User: An arginine on a helix marks this site on a heavy-metal-associated domain-containing protein from Chitinibacteraceae. The binder is an antibody Fv.

Target: MYSLKVTQIGCGSCVAKINNALKALDGSAEIAIDRLAGIIQVKSDAALDEIRMKLNQIGYPTTVV

Starting Fv: VH: QVQLVQSGAEVKKPGASVKVSCKASGYTFNTLVAHWVRQAPGQGLEWMGWINLLKDKTNFAQIFQGRVTLTRDTSISTAYMDLNRLKSDDTAVYYCARIIIILGGNGYVYKVVWGAGTTVTVSS VL: DIQMTQSPSSLSASVGDRVTITCQASQDISDELNWYQQQPGKAPKLLIYDADNLQTGVPSRFSGSGSGTDFTFTISSLQPEDIGTYYCQQDLSHLTFGGGTKLEIK

A model of the two together, with the target as the first chain:
């Protein structure tokens, strides 16, 4: 239910890093990414602040879009 | 499953404008961006641009900047492409598409949905 | 913008032949290259994504390889239904397509 903008998602390893971090937070999370637009869509029961903090910790600060 | 339904064929004069619509049905959260691609008769595929359907942000191929406008109406799940100052070489099939990476488990899946295309003919 | 040079522009082959198509990017695009098939009158169909990943439902005779600037698409044993035009497409920066390879059966 969340839509987040990051500055850049460039490569496959970046996509895997994001997936691993969010799955660690919520193993049932559904994640979709458009790399060109820099947008992450997350369906999760975890709080938005927790998701954004986790992404920031791994180097992907976000804005809500 | 997501389907993209495009508006019908258009015939235009040079100098006119055209507006092509692309409606998503069976929508899921996975459709954040709409891409537009055209194909002139007997020619290859040419990317025109994309629009963020949530934020109304756009990005265009350089050759279309200033001539193309991309918009959306989220209340009816529809993206629009407007091309102005039409020339005969703008005659093409115009496609909308959704291209998304879905993450799960230890891997990812590419989800790609194309509209059937809208034929635009520009003739005097 | 990233330019994609695809070769050959057309190809004629017999059923059972091995078919190879190449694509070269004007700059390093890592593995962010996709392969599409387009049959006459139809929208493009994704076959291979991110250089070497086979899309769901695509026959295993189709494959891709490469990274950086040089990419290869292969049909191991050509079938009659493989007629069409094949395109490479990068999505690192602005979705750019190659010029296409028209595949015909002898």
């Amino acid at each position: 239910m969340y839509s987040l903008k990051v500055t850049q998602i460039g490569c496959g390893s970046c996509v895997a890093k994001i997936n691993n971090a969010l799955k660690a937070l919520d193993g049932s999370a559904e994640i979709a990414i458009d790399r060109l637009a820099g947008i992450i869509q997350v369906k999760s029961d975890a709080a938005l602040d927790e998701i954004r903090m986790k992404l920031n910790q791994i180097g992907y600060p976000t804005t809500v879009v | 499953q997501v389907q993209l339904v495009q508006s019908g064929a258009e015939v235009k004069k040079p100098g006119a404008s055209v507006k092509v619509s692309c409606k998503a049905s069976g929508y899921t959260f996975n459709t954040l961006v709409a891409h537009w691609v055209r194909q002139a008769p007997g020619q290859g595929l040419e990317w025109m641009g994309w629009i963020n359907l949530l934020k109304d942000k756009t990005n265009f191929a350089q050759i279309f900047q200033g001539r193309v406008t991309l918009t959306r109406d989220t209340s009816i799940s529809t993206a629009y492409m407007d091309l102005n100052r039409l020339k005969s070489d703008d005659t093409a099939v115009y496609y909308c598409a959704r291209i998304i990476i879905i993450l799960g488990g230890n891997g990812y899946v590419y989800k790609v949905v194309w509209g059937a295309g809208t034929t635009v003919t520009v003739s005097s | 913008d990233i330019q994609m040079t695809q070769s050959p522009s057309s190809l004629s082959a017999s059923v059972g032949d091995r078919v190879t198509i190449t694509c070269q990017a004007s700059q390093d695009i890592s593995d962010e290259l996709n392969w599409y098939q387009q049959q006459p009158g139809k929208a493009p169909k994704l076959l291979i994504y991110d250089a070497d990943n086979l899309q769901t439902g695509v026959p295993s005779r189709f494959s891709g390889s490469g990274s950086g600037t040089d990419f290869t698409f292969t049909i191991s044993s050509l079938q009659p239904e493989d007629i069409g035009t094949y395109y490479c497409q990068q999505d690192l920066s602005h979705l750019t397509f190659g010029g296409g390879t028209k595949l015909e059966i002898k």

How should I read the comparisons?

Model: Structures and outcomes alike come from a computer model, not from experiments. Each variant is compared with the parent sequence, the best so far, and replaces it only by improving on it. HC and LC mark heavy- and light-chain residues, numbered sequentially; all others are the target's.

User: The starting Fv has no reliable placement on the target. Is HC I101P with HC G107R, both in CDR-H3, favourable?

Model: No, the prediction is unfavourable. The placement stays uncertain, so contacts offer no explanation.

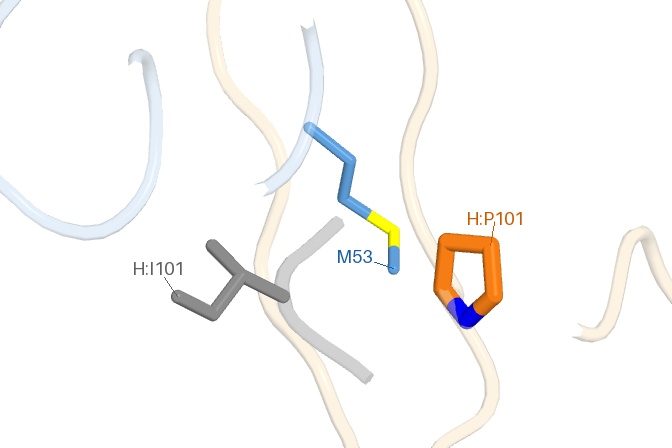
HC I101P near target M53, the old binder overlaid on the new pose, with old side chains gray, new ones orange and target residues blue. In every panel, a dashed line is a polar contact in that particular model; the description keeps to bonds found in a majority of the models.

User: Is HC K57E, in CDR-H2 of that same unplaced Fv, a poorer binder?

Model: No, it is predicted to bind better and becomes the parent sequence. A defined pose appears, with HC E57 salt-bridged to K5. Opposite charges probably attract where two lysines would repel.

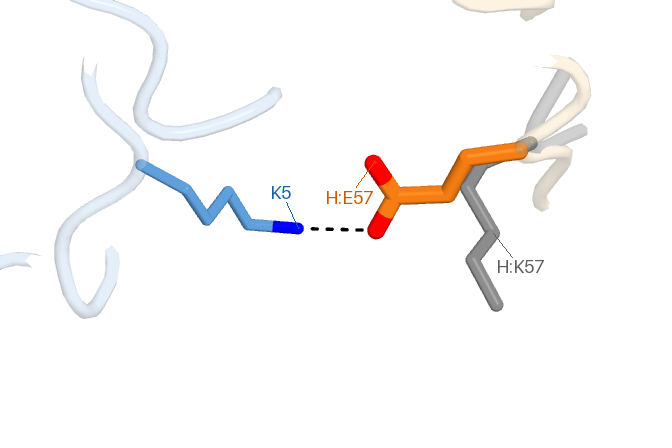
HC K57E with target K5.

User: LC D50 in CDR-L2 forms a salt bridge with R35. Would LC D50S leave binding unaffected?

Model: No, predicted binding drops and the pose becomes uncertain. Serine cannot balance the arginine's charge, which likely matters here.

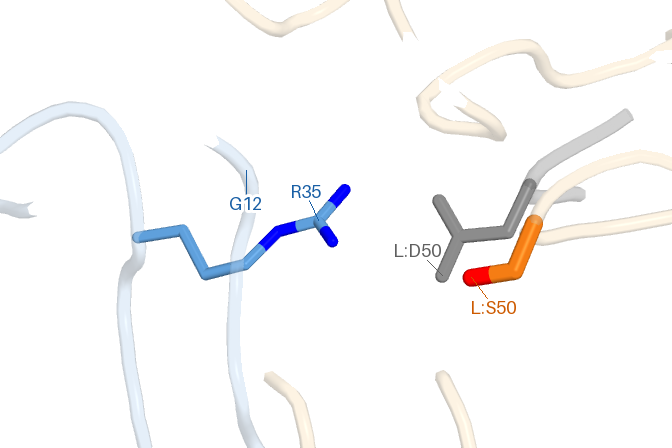
LC D50S with target G12 and R35.

User: HC L32 in CDR-H1 rests against I39 and Q41. How does HC L32I compare?

Model: It is expected to bind about as well, so the parent sequence stays. Isoleucine keeps both contacts, and HC L54 gains V65. Either hydrophobic shape seems to fit.

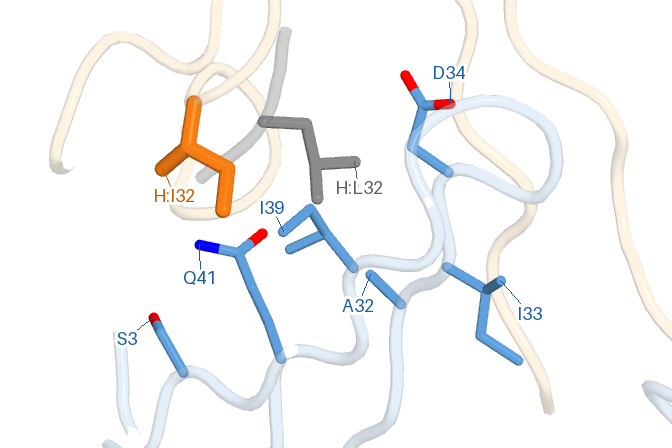
HC L32I with target I39, Q41 and their neighbours.

User: LC S30 in CDR-L1 grazes C11. Is LC S30G favourable?

Model: It is neutral in the model. Glycine makes no lasting contact, suggesting that the serine contributes little.

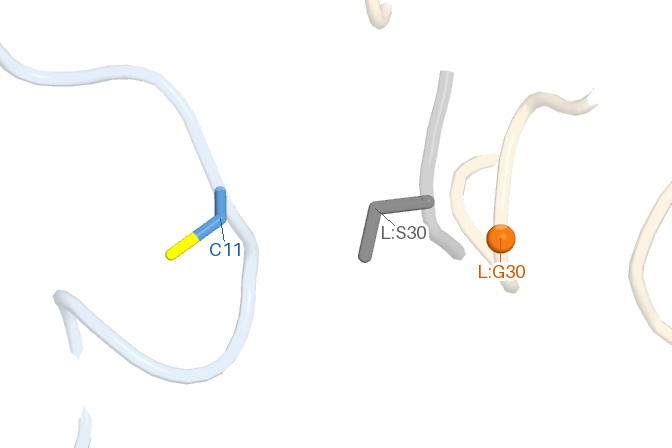
LC S30G with target C11.

User: HC K55 lies against V65, HC E57 pairs with K5, and LC D31 hydrogen-bonds to the G12 backbone. Do HC K55R, HC E57R and LC D31S make a poorer binder?

Model: Yes, a poorer one is predicted, with no dependable pose. Restoring positive charge opposite K5 is a plausible cause, though the substitutions are not separated.

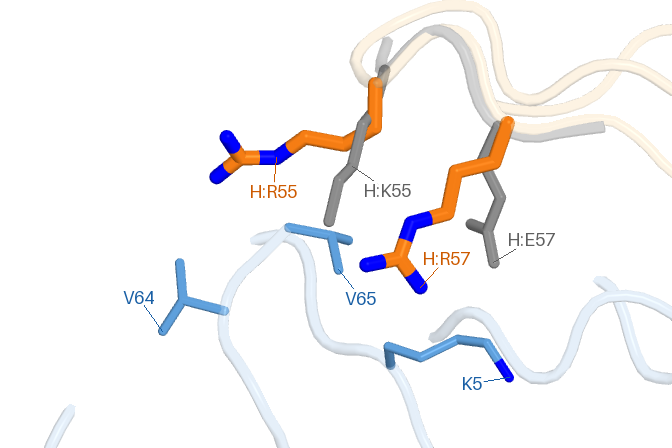
HC K55R and HC E57R with target K5, V64 and V65.

User: HC V33 in CDR-H1 contacts D34 and A37. Would HC V33R with HC E57D, at the K5 salt bridge, leave binding unchanged?

Model: No, predicted binding falls sharply and the pose is unresolved. Arginine may crowd the valine's spot, or the shorter aspartate may miss K5.

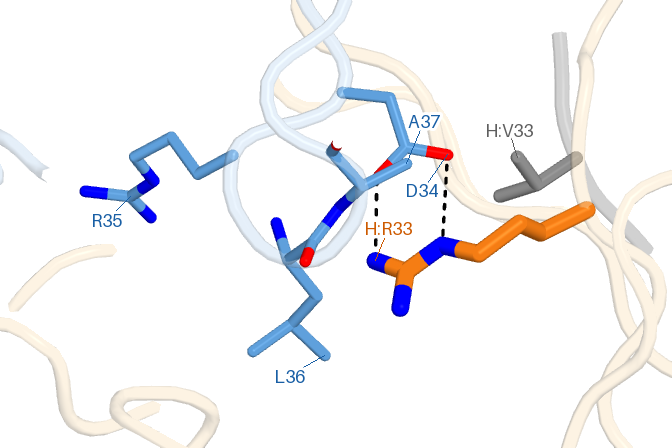
HC V33R with target D34, R35, L36 and A37.

User: HC I100 in CDR-H3 only brushes A32 and I33. How does HC I100V fare?

Model: It binds more tightly in the model and is carried forward. Valine settles against both residues, and a backbone hydrogen bond to N19 shifts from HC G104 to HC G105. The loop may simply seat better.

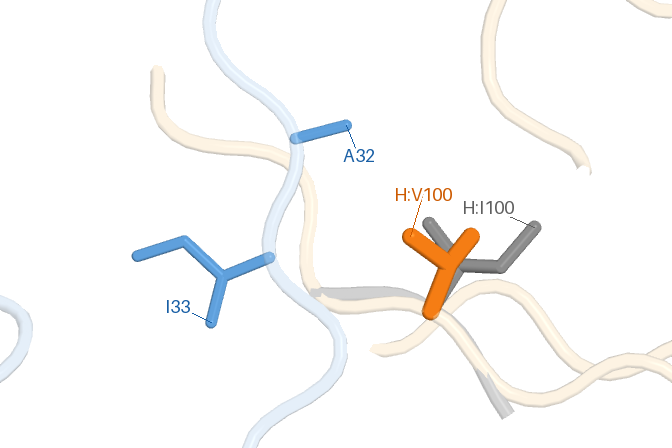
HC I100V with target A32 and I33.

User: HC T31 grazes Q41, while in CDR-L3, LC D91 pairs with R35 and LC L92 skims L36. Are HC T31N, LC D91Y and LC L92D favourable together?

Model: No, they are predicted to be unfavourable. HC N31 loses contact, LC D92 still skims L36, and LC Y91 leans on R35 without a salt bridge. That lost pairing may outweigh new CDR-H1 packing on I31 and A32.

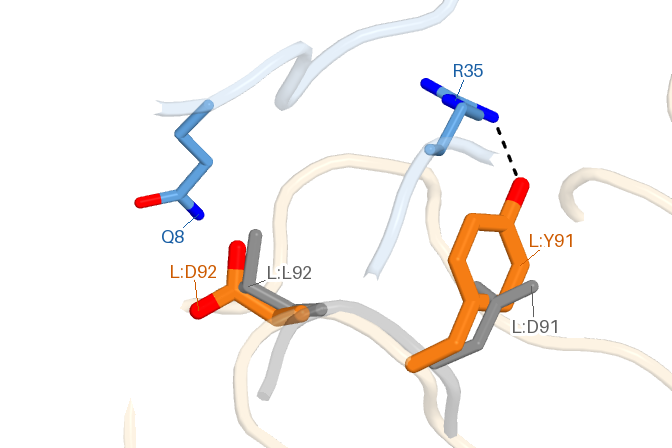
LC D91Y and LC L92D with target Q8 and R35.

User: HC N52 lightly touches I39 and V65, HC N106 grazes N19, and HC Y108 covers G12 and V15. Do HC N52A, HC N106K and HC Y108F bind more poorly?

Model: Yes, according to the prediction. HC A52 keeps only a light touch on I39, and the other two disengage. CDR-H3 also loses contacts with N19, I33 and R35, so a loosened loop may be responsible.

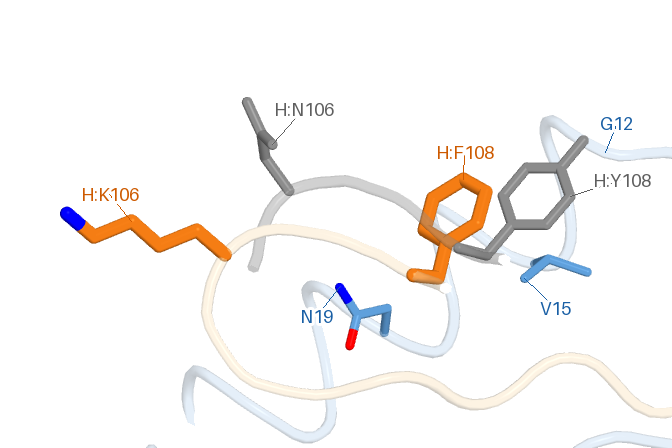
HC Y108F and HC N106K with target G12, V15 and N19.

User: Would LC D91Y alone, replacing that salt bridge to R35, leave binding unaffected?

Model: No, computed binding drops. Tyrosine lies against R35 and L36, while CDR-H3 loses packing on A32 and I33. An aromatic ring apparently cannot stand in for the charge.

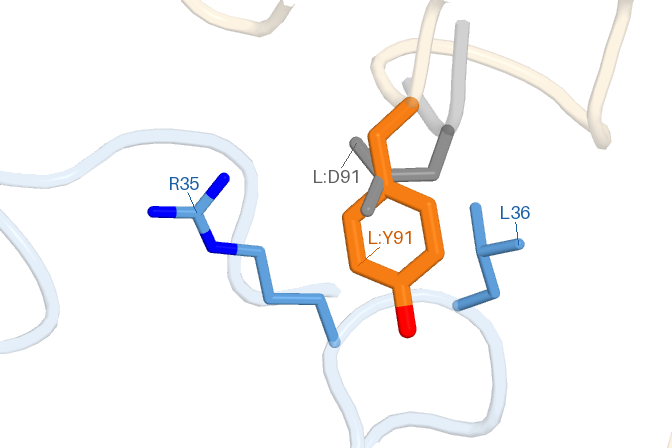
LC D91Y with target R35 and L36.

User: HC I101 contacts I33 and R35, with a backbone hydrogen bond to I33, and LC L95 contacts L36. How does LC D91Y do alongside HC I101L and LC L95I?

Model: It is modelled as binding more weakly. HC L101 keeps the backbone bond and trades R35 for V15, while LC I95 stays on L36. LC Y91 hydrogen-bonds to R35, but that arginine loses its contacts with HC Y110 and LC E32. The missing aspartate remains a likely cause.

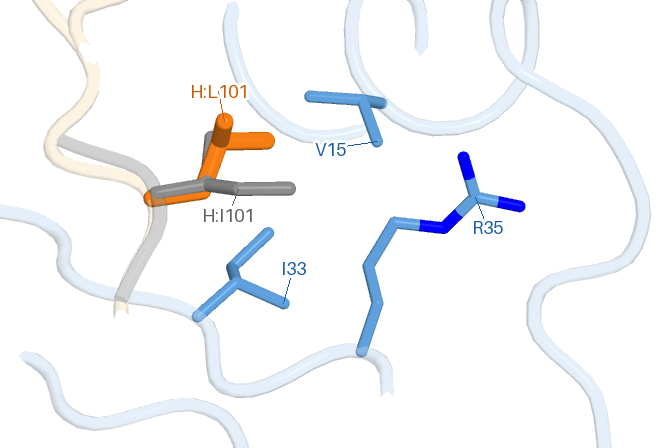
HC I101L with target V15, I33 and R35.

User: HC V100 sits on A32 and I33, LC E32 forms a salt bridge with R35, and LC L92 skims L36. Are HC V100L, LC E32L and LC L92D favourable?

Model: Yes, the prediction is favourable, and all three enter the parent sequence. HC L100 contacts A32 and D34, LC L32 nestles against C11 and R35, and LC D92 grazes G10. With LC D50 and LC D91 still present, R35 may not need another acid, though no single substitution can be credited.

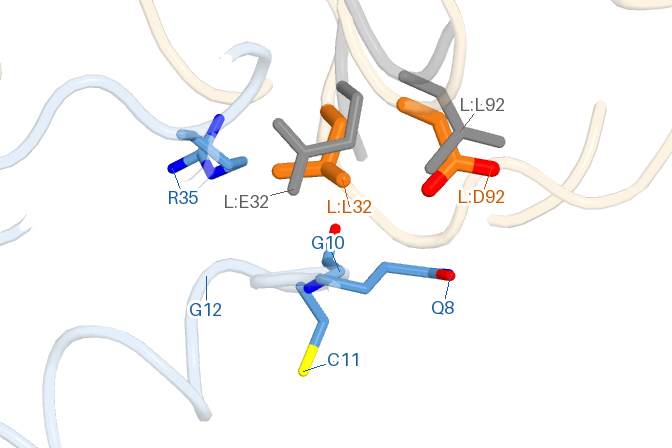
LC E32L and LC L92D with target Q8, G10, C11, G12 and R35.

User: HC N30 hydrogen-bonds to Q41 through its backbone, HC A34 has no stable contact, and LC L32 touches C11 and R35. Do HC N30K, HC A34I and LC L32V give a poorer binder?

Model: No, a better one is predicted, and all three are kept. Their own contacts are unchanged, but HC F29 gains E30, HC H35 gains L36 and HC Y108 gains G12. The benefit may be indirect.

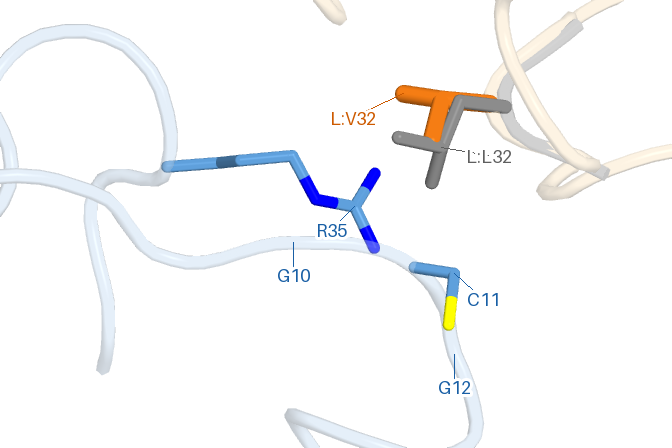
LC L32V with target G10, C11, G12 and R35.

User: HC L103 in CDR-H3 lies against N19, I31 and I33, and pairs backbones with I31. Would HC L103R leave binding unaffected?

Model: No, binding is expected to drop. Arginine contacts N19 and K23 and hydrogen-bonds to the G27 and A29 backbones, abandoning both isoleucines. Those polar bonds probably do not repay the lost hydrophobic packing and backbone pairing.

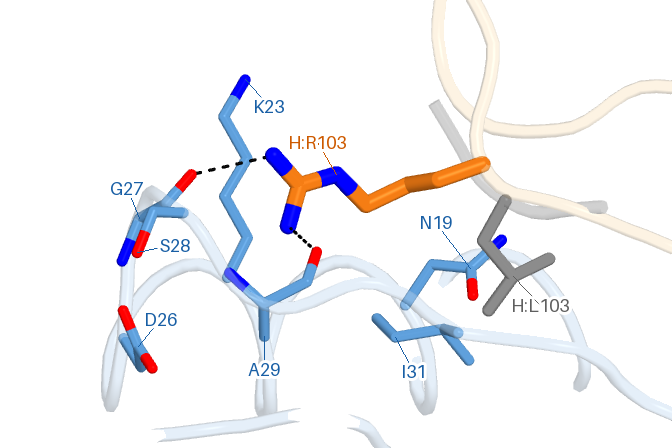
HC L103R with target N19, K23, G27, A29 and I31.

User: HC Y110 in CDR-H3 hydrogen-bonds to R35. How does HC Y110I compare?

Model: Predicted binding is about the same, so the tyrosine stays. Isoleucine only brushes R35, and the loop loses contacts with A32 and N19. The tyrosine's hydrogen bond seems dispensable.

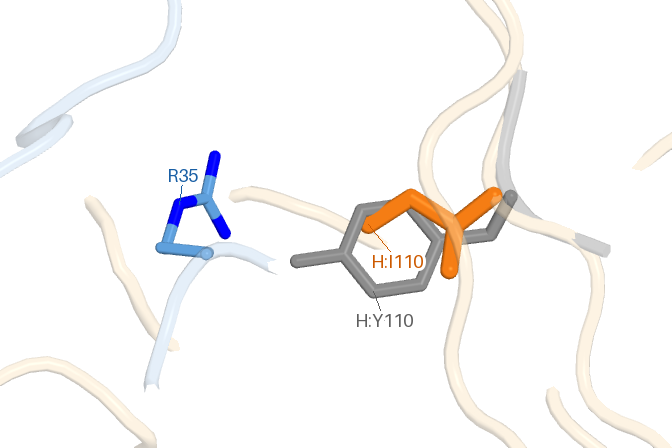
HC Y110I with target R35.

User: HC L32 touches Q41, HC I101 lies among V15, I33 and R35, and HC Y108 covers G12 and V15. Are HC L32M, HC I101F and HC Y108M favourable?

Model: No, the prediction is strongly unfavourable. HC M32 adds I39, but HC F101 loses packing on I33 despite keeping the backbone bond, and HC M108 merely grazes V15. Backbone bonds to N19 also go, suggesting that CDR-H3 fits less well.

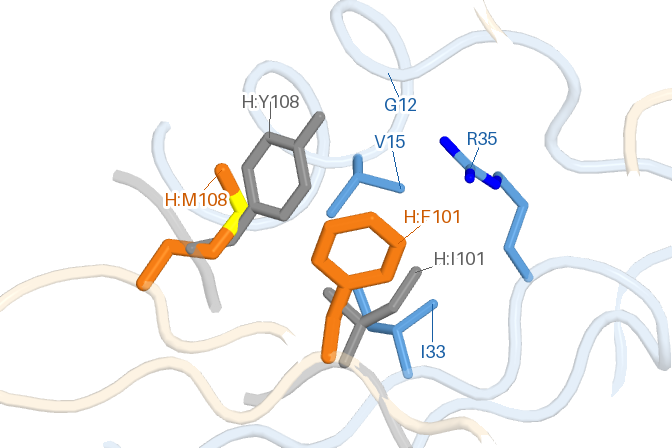
HC I101F and HC Y108M with target G12, V15, I33 and R35.

User: HC G105 lightly touches N19 and K23, and LC H94 grazes L36. Do HC G105P and LC H94Q make a poorer binder?

Model: No, they are predicted to bind better and are retained. HC P105 only skims K23, LC Q94 still grazes L36, and HC H35 leaves L36. Contacts do not explain the gain; proline might stiffen the loop.

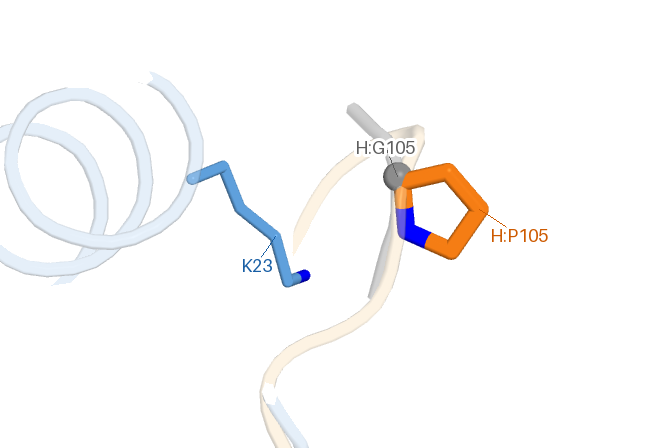
HC G105P with target K23.

User: Which design is best overall?

Model: That variant, which has a confidently modelled interface and is predicted to bind far better than the start.

Final Fv: VH: QVQLVQSGAEVKKPGASVKVSCKASGYTFKTLVIHWVRQAPGQGLEWMGWINLLKDETNFAQIFQGRVTLTRDTSISTAYMDLNRLKSDDTAVYYCARILIILGPNGYVYKVVWGAGTTVTVSS VL: DIQMTQSPSSLSASVGDRVTITCQASQDISDVLNWYQQQPGKAPKLLIYDADNLQTGVPSRFSGSGSGTDFTFTISSLQPEDIGTYYCQQDDSQLTFGGGTKLEIK

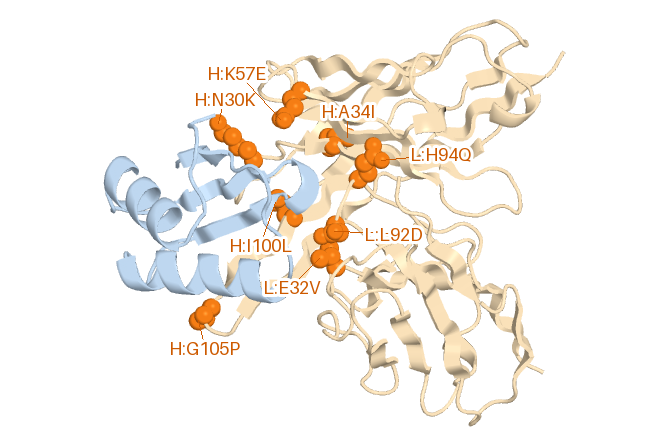
The final complex, target pale blue and binder pale orange, with side chains that differ from the start as orange spheres.

User: What does this target want from a binder?

Model: The predictions favour acids facing its basic residues: glutamate at HC 57 for K5, and aspartates at LC 50 and LC 91 for R35. They also favour aliphatic side chains at HC 100, HC 101 and HC 103, where CDR-H3 packs along the target and pairs backbones with I31 and I33.

Around that core, the modelled interface has HC F29 and HC L32 on the target's strands, HC Y108 over G12 and V15, LC V32 against C11 and R35, and HC W50 and LC L95 on L36. LC 30 and HC 110 appear tolerant, and HC 32 accepts isoleucine.

The predictions disfavour positive charge at HC 57 or HC 103 and removing either aspartate beside R35. Replacing HC V33, HC I101 or HC Y108 also looks risky, though that evidence comes only from combined substitutions.